# Reading the interface between a minibinder and Barstar

The starting design is a 79-residue minibinder that rests its first helix, a loop and its first strand against the target, Barstar (barnase inhibitor) from Actinomycetes.

Target sequence: MLPVMAKTLLRRRDGTFGALDETARTRRGEYVEGAIVLTVWGVEVLDTTLWDDVDHLWGYLADIVEDLVDGKDGGTYFPDQPVELSFRNIPREHVVVSVRAGEEKRTAAAPKDALLDALRTAGNEFFDWLDHVAPVDSGRERAKLNHRR

Starting binder: DDEFVRVLRKMEDALEEFLEENDIDVSVEDLELGILGPRDGEVDGFPYRYQAKFEGEVDGEEREFALRMDENDNIRIRA

Predicted starting complex, target first:
Amino acid sequence: MLPVMAKTLLRRRDGTFGALDETARTRRGEYVEGAIVLTVWGVEVLDTTLWDDVDHLWGYLADIVEDLVDGKDGGTYFPDQPVELSFRNIPREHVVVSVRAGEEKRTAAAPKDALLDALRTAGNEFFDWLDHVAPVDSGRERAKLNHRR
Amino acid sequence: DDEFVRVLRKMEDALEEFLEENDIDVSVEDLELGILGPRDGEVDGFPYRYQAKFEGEVDGEEREFALRMDENDNIRIRA
């Protein structure tokens, strides 16, 4: 079992979720609705119930990856809802991942390198897809995701 | 929020004592921490709130130490 797994799902018109594929198109002038599923040791700290504008959320996560690599804590609110996602460094090269949504709070501690690897893999996959289905350049976001010391 | 750090330190202290009592030739600082987190569960009648797993090489063999802590900070270790 990998310590950390991340993947992006797209929200379909009927409210179900599906994989990133070329049959899903980004409409002009619209955000990309979906969910980032983040699992730490089999616990889903993020799941499809917390869907949002994942194109913006991945942008925020790229900033967080850059911060974590630089030894800082990271965090953000979701683009379109009062959900707080935070990443706090702790000893033993671990990061505490916390998600607060209303009265619900989910938290888990992840090996830092595994967390960074999972976020980089899922984030680069998302931006590769986004650049394919929308004629945009995500190079700045990819540079942050792939930032190394 | 210091709860994870508090739990981690108690787990490390308990593991250090366990290693010494059982003459296992490795330092806790040389083991890698794998799982660390809140996990409600029960094993052999022991209800726990946190679990941790440390692993590393001891005398050429891979070793794994699983720790579980209850709500009163009692810790059980399986090696």

On the binder's helix, Phe4 lies against the target's Val96, Thr107, Ala108 and Ala109, while Val5, Leu8 and Arg9 meet Ile90, Arg92 and Pro91, respectively. The target's Arg92 also forms a salt bridge with Glu12 and hydrogen bonds with the loop backbone at Val28 and Leu31. The binder's first strand, from Leu33 to Leu36, runs past the target's Arg92, His94, Trp41 and Ala109.

All structures and effects on binding here are a model's predictions, and none has been measured. Each variant makes one substitution in the best binder so far, called the incumbent, and is compared with it.

## The first strand and the start of the helix

What happens when Gly37→Gln adds a side chain to the binder's first strand?

Prediction: The variant scores above the starting design and becomes the incumbent. Glycine had no steady contact, whereas glutamine just reaches the target's Trp41 and Val43. Elsewhere, the binder's Arg9 loses contact with Pro91. The extra reach may help, as may replacing a flexible glycine with a residue better suited to a strand.

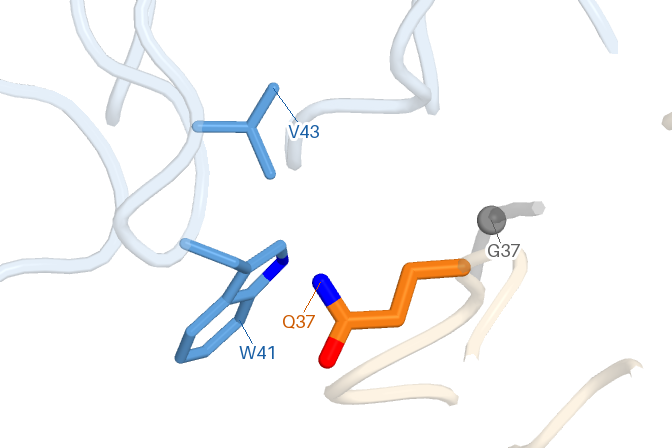
Gly37→Gln near the target's Trp41 and Val43, with the old residue in gray, the new in orange and target residues in blue. Each close-up shows one of several predicted models, with close polar atoms joined by dashes; only those that persist from model to model count as bonds in the text.

How does Leu33→Phe fare on the same strand?

Prediction: It scores below the incumbent. Like leucine, phenylalanine lies against the target's Arg92 and His94, and it adds a backbone hydrogen bond to His94. But the pose shifts. Despite new contacts elsewhere, the binder's Gly34, Ile35 and Leu36 lose their respective contacts with His94, Trp41 and Ala109. The larger ring seems to be accommodated at its neighbors' expense.

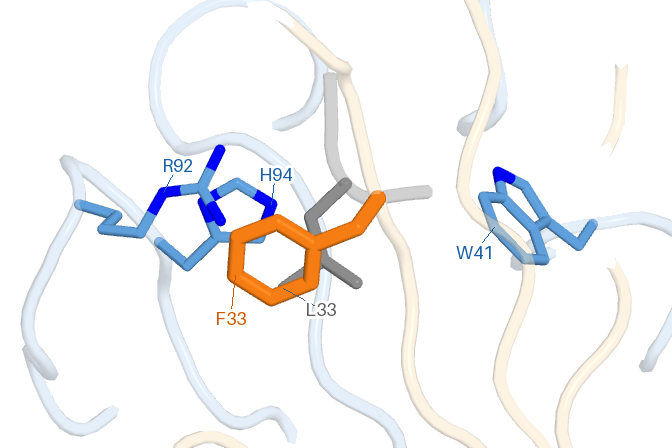
Leu33→Phe with the target's Trp41, Arg92 and His94, the old binder laid onto the new pose.

What does Asp2→Gln do at the binder's amino terminus?

Prediction: The variant scores level with the incumbent, which stays. Aspartate only grazed the target's Arg88, and glutamine makes no lasting contact. Opposite charges attract, but this glancing encounter apparently contributes little.

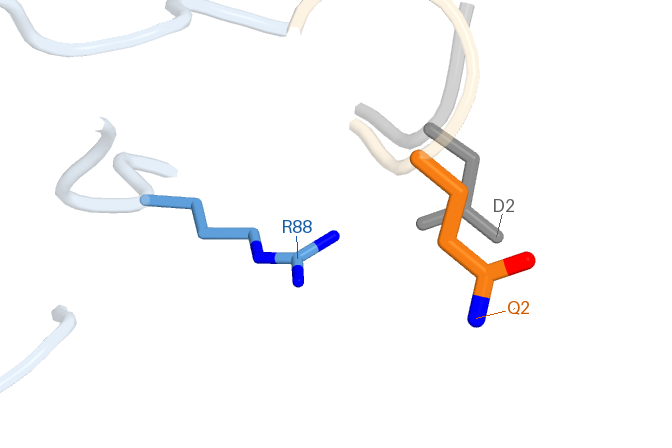
Asp2→Gln beside the target's Arg88.

What follows from placing an aromatic ring on the helix with Val5→Phe?

Prediction: This one falls below the incumbent. Valine sat against the target's Ile90, while phenylalanine meets Pro91 instead. The binder's Leu8 and Glu12 gain packing against Pro91 and Arg92, respectively, but the compact valine's fit with Ile90 may be worth more.

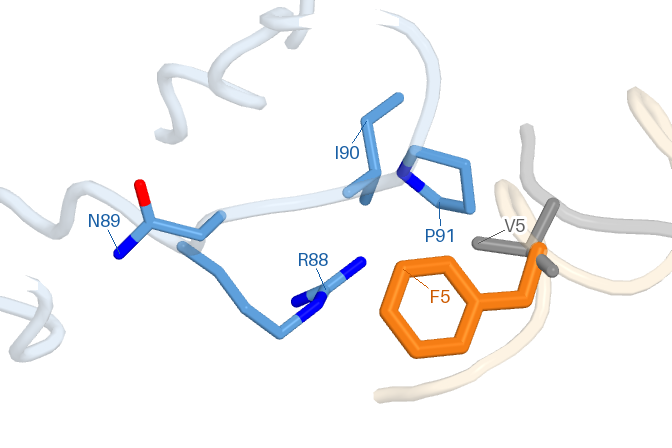
Val5→Phe with the target's Arg88, Asn89, Ile90 and Pro91.

Does removing the first residue's charge with Asp1→Ser matter?

Prediction: The score is essentially unchanged, and the incumbent remains. Serine gives up aspartate's faint touch on the target's Arg88, and the binder's Arg9 returns to Pro91. Neither difference has an evident effect.

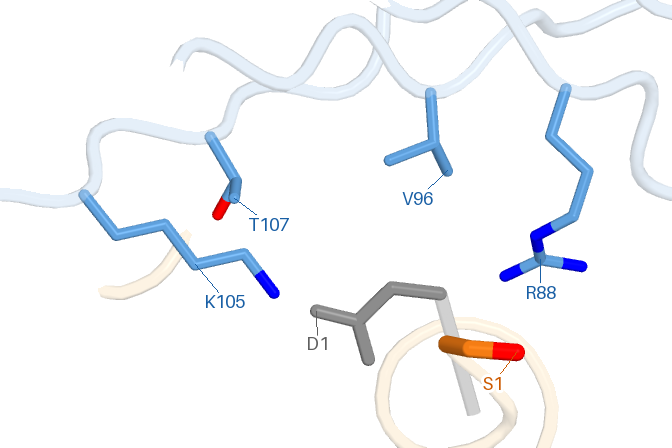
Asp1→Ser with the target's Arg88, Val96, Lys105 and Thr107.

What about a longer neutral side chain, Asp1→Gln?

Prediction: It too scores about even and is not kept. Glutamine loses the light contact with the target's Arg88 and finds no other steady partner. Together, these terminal variants suggest that neither aspartate is individually important.

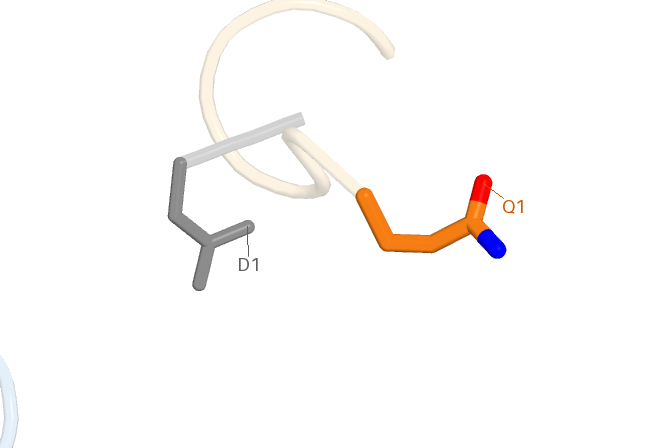
Asp1→Gln, with the old binder laid onto the new pose and no target residue close enough to draw.

## Around the target's Arg92 and behind the interface

How does the binder's loop respond to Leu31→Trp?

Prediction: The variant scores far below the incumbent. The backbone hydrogen bond to the target's Arg92 survives, and the binder's Arg9 and Glu12 even gain packing against Pro91 and Arg92. These contacts do not explain the drop. One possibility is that tryptophan fits poorly within the binder itself.

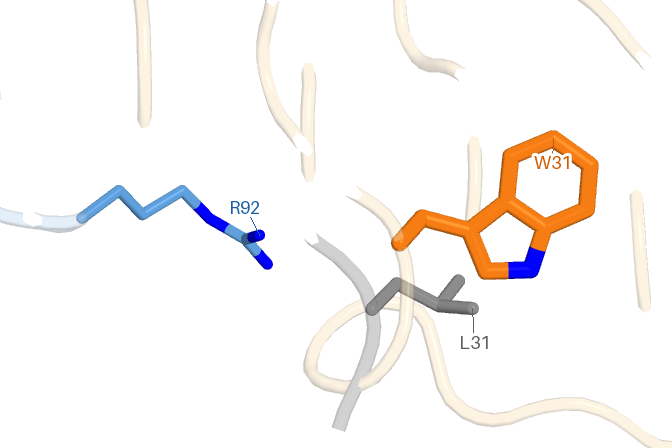
Leu31→Trp near the target's Arg92.

On the binder's third strand, what comes of Phe54→Asp?

Prediction: The score drops far below the incumbent's. Phenylalanine lay against the target's Arg92, and with aspartate the binder cannot be placed with confidence. An acid might look like a natural partner for arginine, but arginine also has a flat head and a hydrocarbon stem that suit aromatic rings. Losing that surface, or putting a charge among the binder's nonpolar residues, could be responsible.

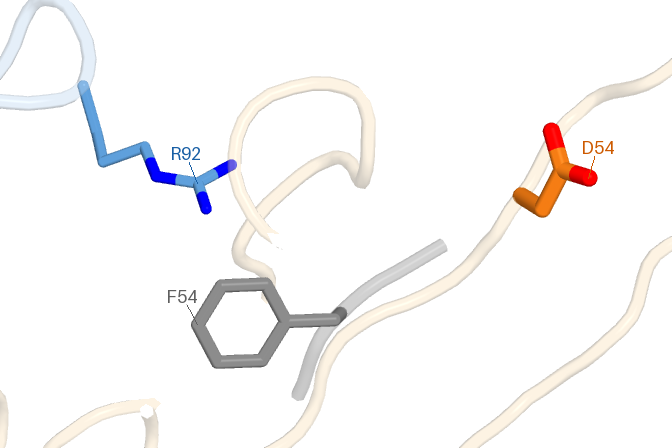
Phe54→Asp and the target's Arg92, with the variant laid onto the earlier design's pose.

What is the effect of Ile77→Val, on the binder's fifth strand?

Prediction: It scores above the incumbent and takes its place, joining Gln37. Neither residue has steady contact with the target, so the interface offers no direct explanation. Valine keeps isoleucine's strand-friendly branching with one carbon fewer, which might ease the binder's internal packing.

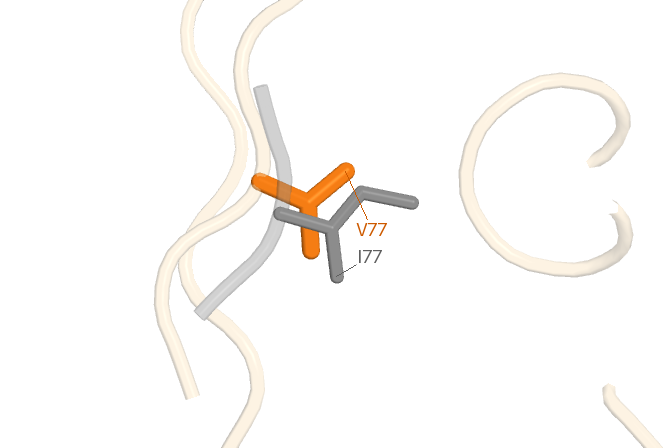
Ile77→Val, with no target residue close enough to draw.

Back on the first strand, how does Gln37→Ser compare?

Prediction: Serine scores far below glutamine, which stays. The light contacts with the target's Trp41 and Val43 disappear. Since both glycine and serine fail to reach these residues and score lower, side-chain length plausibly matters, though such faint contacts may not explain the whole drop.

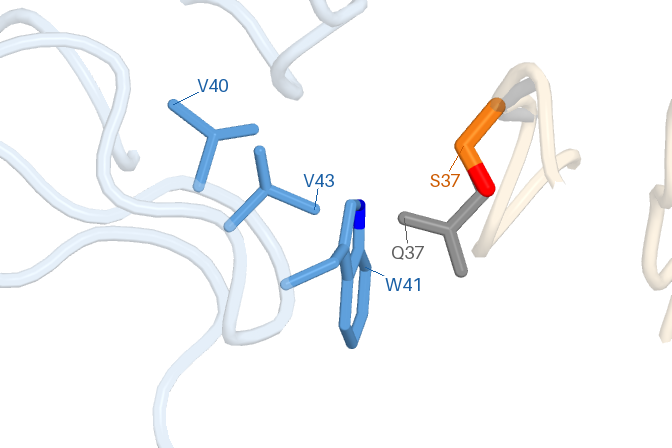
Gln37→Ser with the target's Val40, Trp41 and Val43.

What happens with Met11→His in the binder's helix?

Prediction: The result is far below the incumbent. Methionine had no steady contact with the target, yet the histidine variant has no reliable pose. A flexible, nonpolar methionine may help seat the helix on the rest of the binder, a job for which a rigid polar ring is less suited.

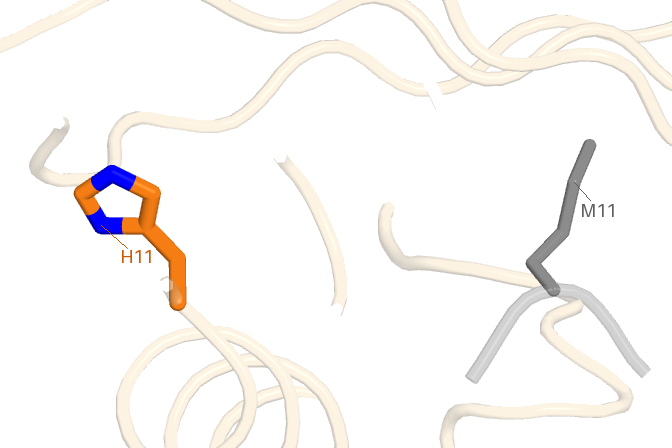
Met11→His, with the variant laid onto the earlier design's pose and no target residue close enough to draw.

One residue along, what does Glu12→Ala do?

Prediction: The two designs score about the same, so glutamate is retained. Its salt bridge with the target's Arg92 gives way to a slight touch from alanine. The charge pair appears dispensable, perhaps because other binder residues also hold this arginine, and alanine suits a helix well.

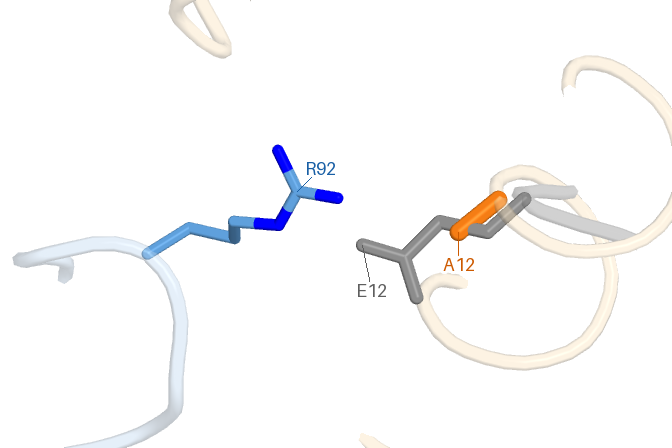
Glu12→Ala beside the target's Arg92.

And how does the same position take Glu12→Tyr?

Prediction: This variant lands far below the incumbent. In place of a complex with a salt bridge to the target's Arg92, there is no dependable pose. Alanine also lacked the charge and did no harm, so the ring's bulk is the likelier cause.

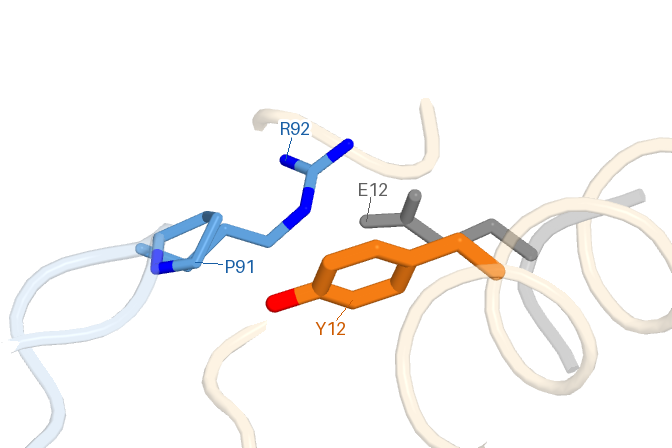
Glu12→Tyr with the target's Pro91 and Arg92.

## Contacts along the target's strands and loops

What does Leu36→Met bring to the binder's first strand?

Prediction: It scores below the incumbent. Leucine sat against the target's Ala109, whereas methionine only brushes Ala109 and Trp41. The binder's Gln37 gains a hydrogen bond to the backbone of Trp41, but that does not make up the difference. Branched leucine may fit here more snugly than a flexible, linear chain.

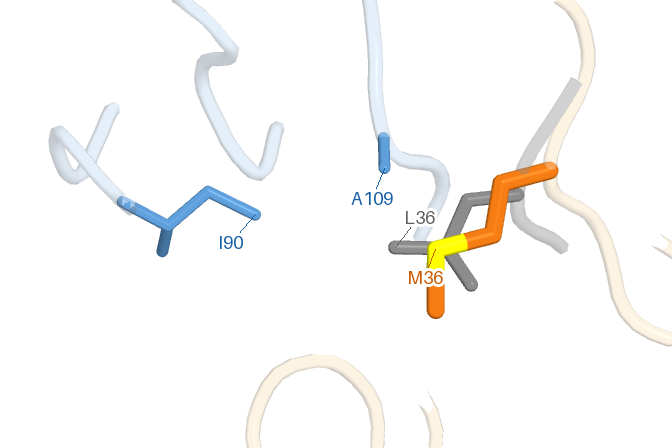
Leu36→Met with the target's Ile90 and Ala109.

What changes when Phe4→Tyr adds a hydroxyl to the ring on the helix?

Prediction: The variant scores above the incumbent and is carried forward with Gln37 and Val77. Tyrosine preserves the packing against the target's Val96, Thr107, Ala108 and Ala109. It adds hydrogen bonds to the Thr107 side chain and to the backbone of Thr107 and Ala108. The gain probably comes from engaging those polar groups without giving up the ring's fit.

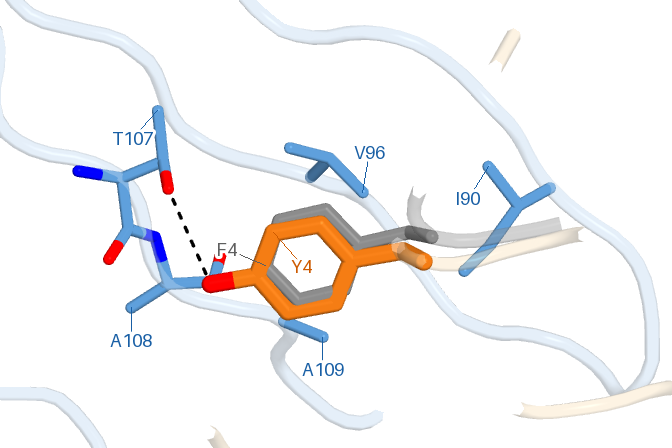
Phe4→Tyr with the target's Ile90, Val96, Thr107, Ala108 and Ala109.

With Tyr4 in place, how does Gln37→Ser fare?

Prediction: Again it scores far below the incumbent. Serine loses the touch on the target's Trp41 and Val43, although the binder's Leu36 picks up packing against Ala109. The preference for glutamine holds in both backgrounds.

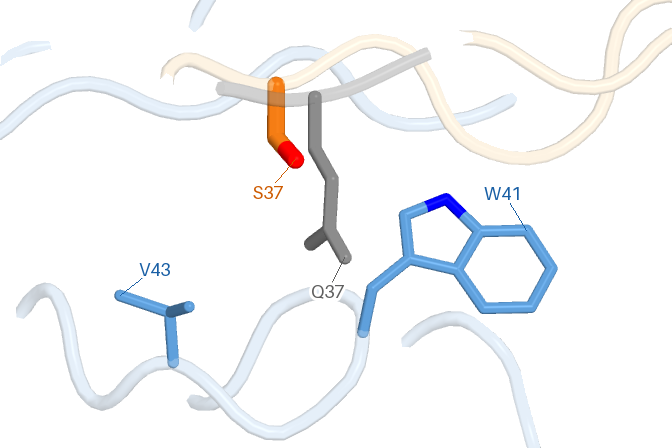
Gln37→Ser with the target's Trp41 and Val43.

What if Glu12→Asp shortens the helix's acidic side chain?

Prediction: The score barely moves, and the incumbent stands. Aspartate keeps the salt bridge with the target's Arg92, while the binder's Arg9 loses contact with Pro91. This fits the idea that position 12 accepts several modest side chains, charged or not.

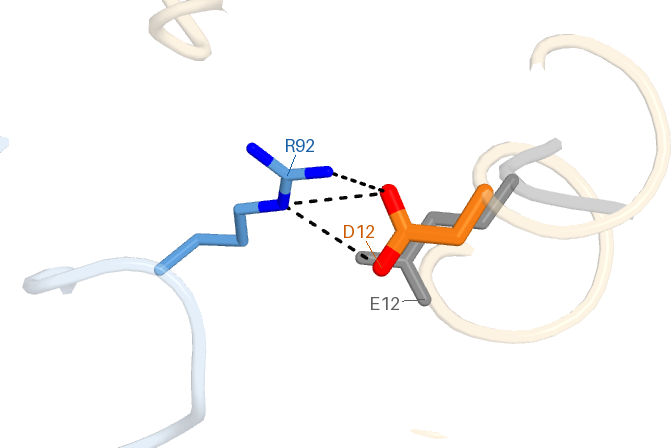
Glu12→Asp beside the target's Arg92.

How does the first strand respond to Gly34→Leu?

Prediction: The variant scores below the incumbent and is dropped. Glycine's backbone formed a hydrogen bond with the target's His94, and leucine's bonds with Trp41 instead. Having no side chain may let this stretch of strand approach His94 more closely.

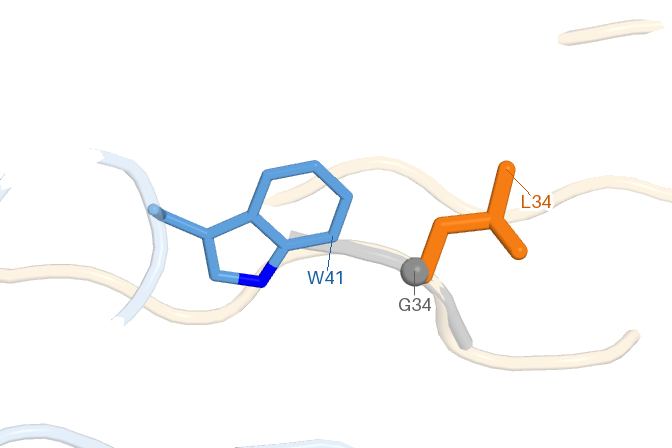
Gly34→Leu near the target's Trp41.

## The interface as a whole

The best design combines Gly37→Gln, Ile77→Val and Phe4→Tyr. It scores far above the start, and its interface is predicted with confidence.

Final binder: DDEYVRVLRKMEDALEEFLEENDIDVSVEDLELGILQPRDGEVDGFPYRYQAKFEGEVDGEEREFALRMDENDNIRVRA

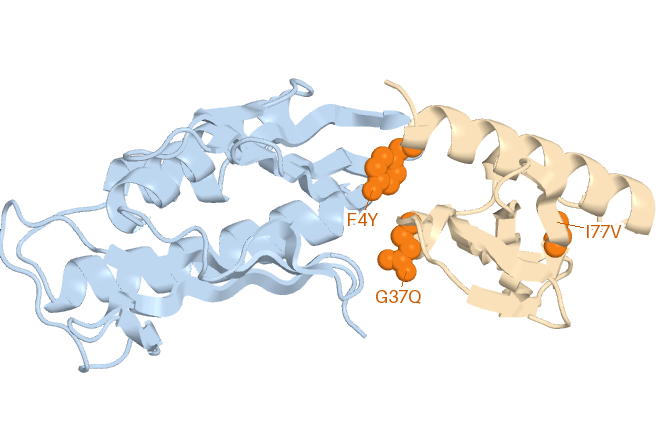
The final complex, with the target in pale blue, the binder in pale orange and side chains that differ from the start as orange spheres.

The predictions favor a binder that surrounds the target's Arg92, with packing from Leu8, Leu33 and Phe54 and backbone hydrogen bonds from Val28 and Leu31. The binder's Glu12 and Glu29 add salt bridges there, and Asp2 pairs with Arg88, though the charges at positions 2 and 12 proved replaceable in the variants tried.

On the binder's helix, the predictions favor tyrosine at position 4, offering both a ring and a hydroxyl to the target's Val96 and Thr107 to Ala109, and a compact valine at position 5 against Ile90. Along the first strand, they favor glycine at 34 by His94, leucine at 33 and 36, and the reach of glutamine at 37 toward Trp41 and Val43. Away from the target, Met11 and Val77 are preferred, possibly for the binder's own packing.

The changes they disfavor are aromatic bulk at binder positions 5, 12, 31 and 33, leucine at 34, methionine at 36, serine at 37, and polar replacements such as His11 and Asp54.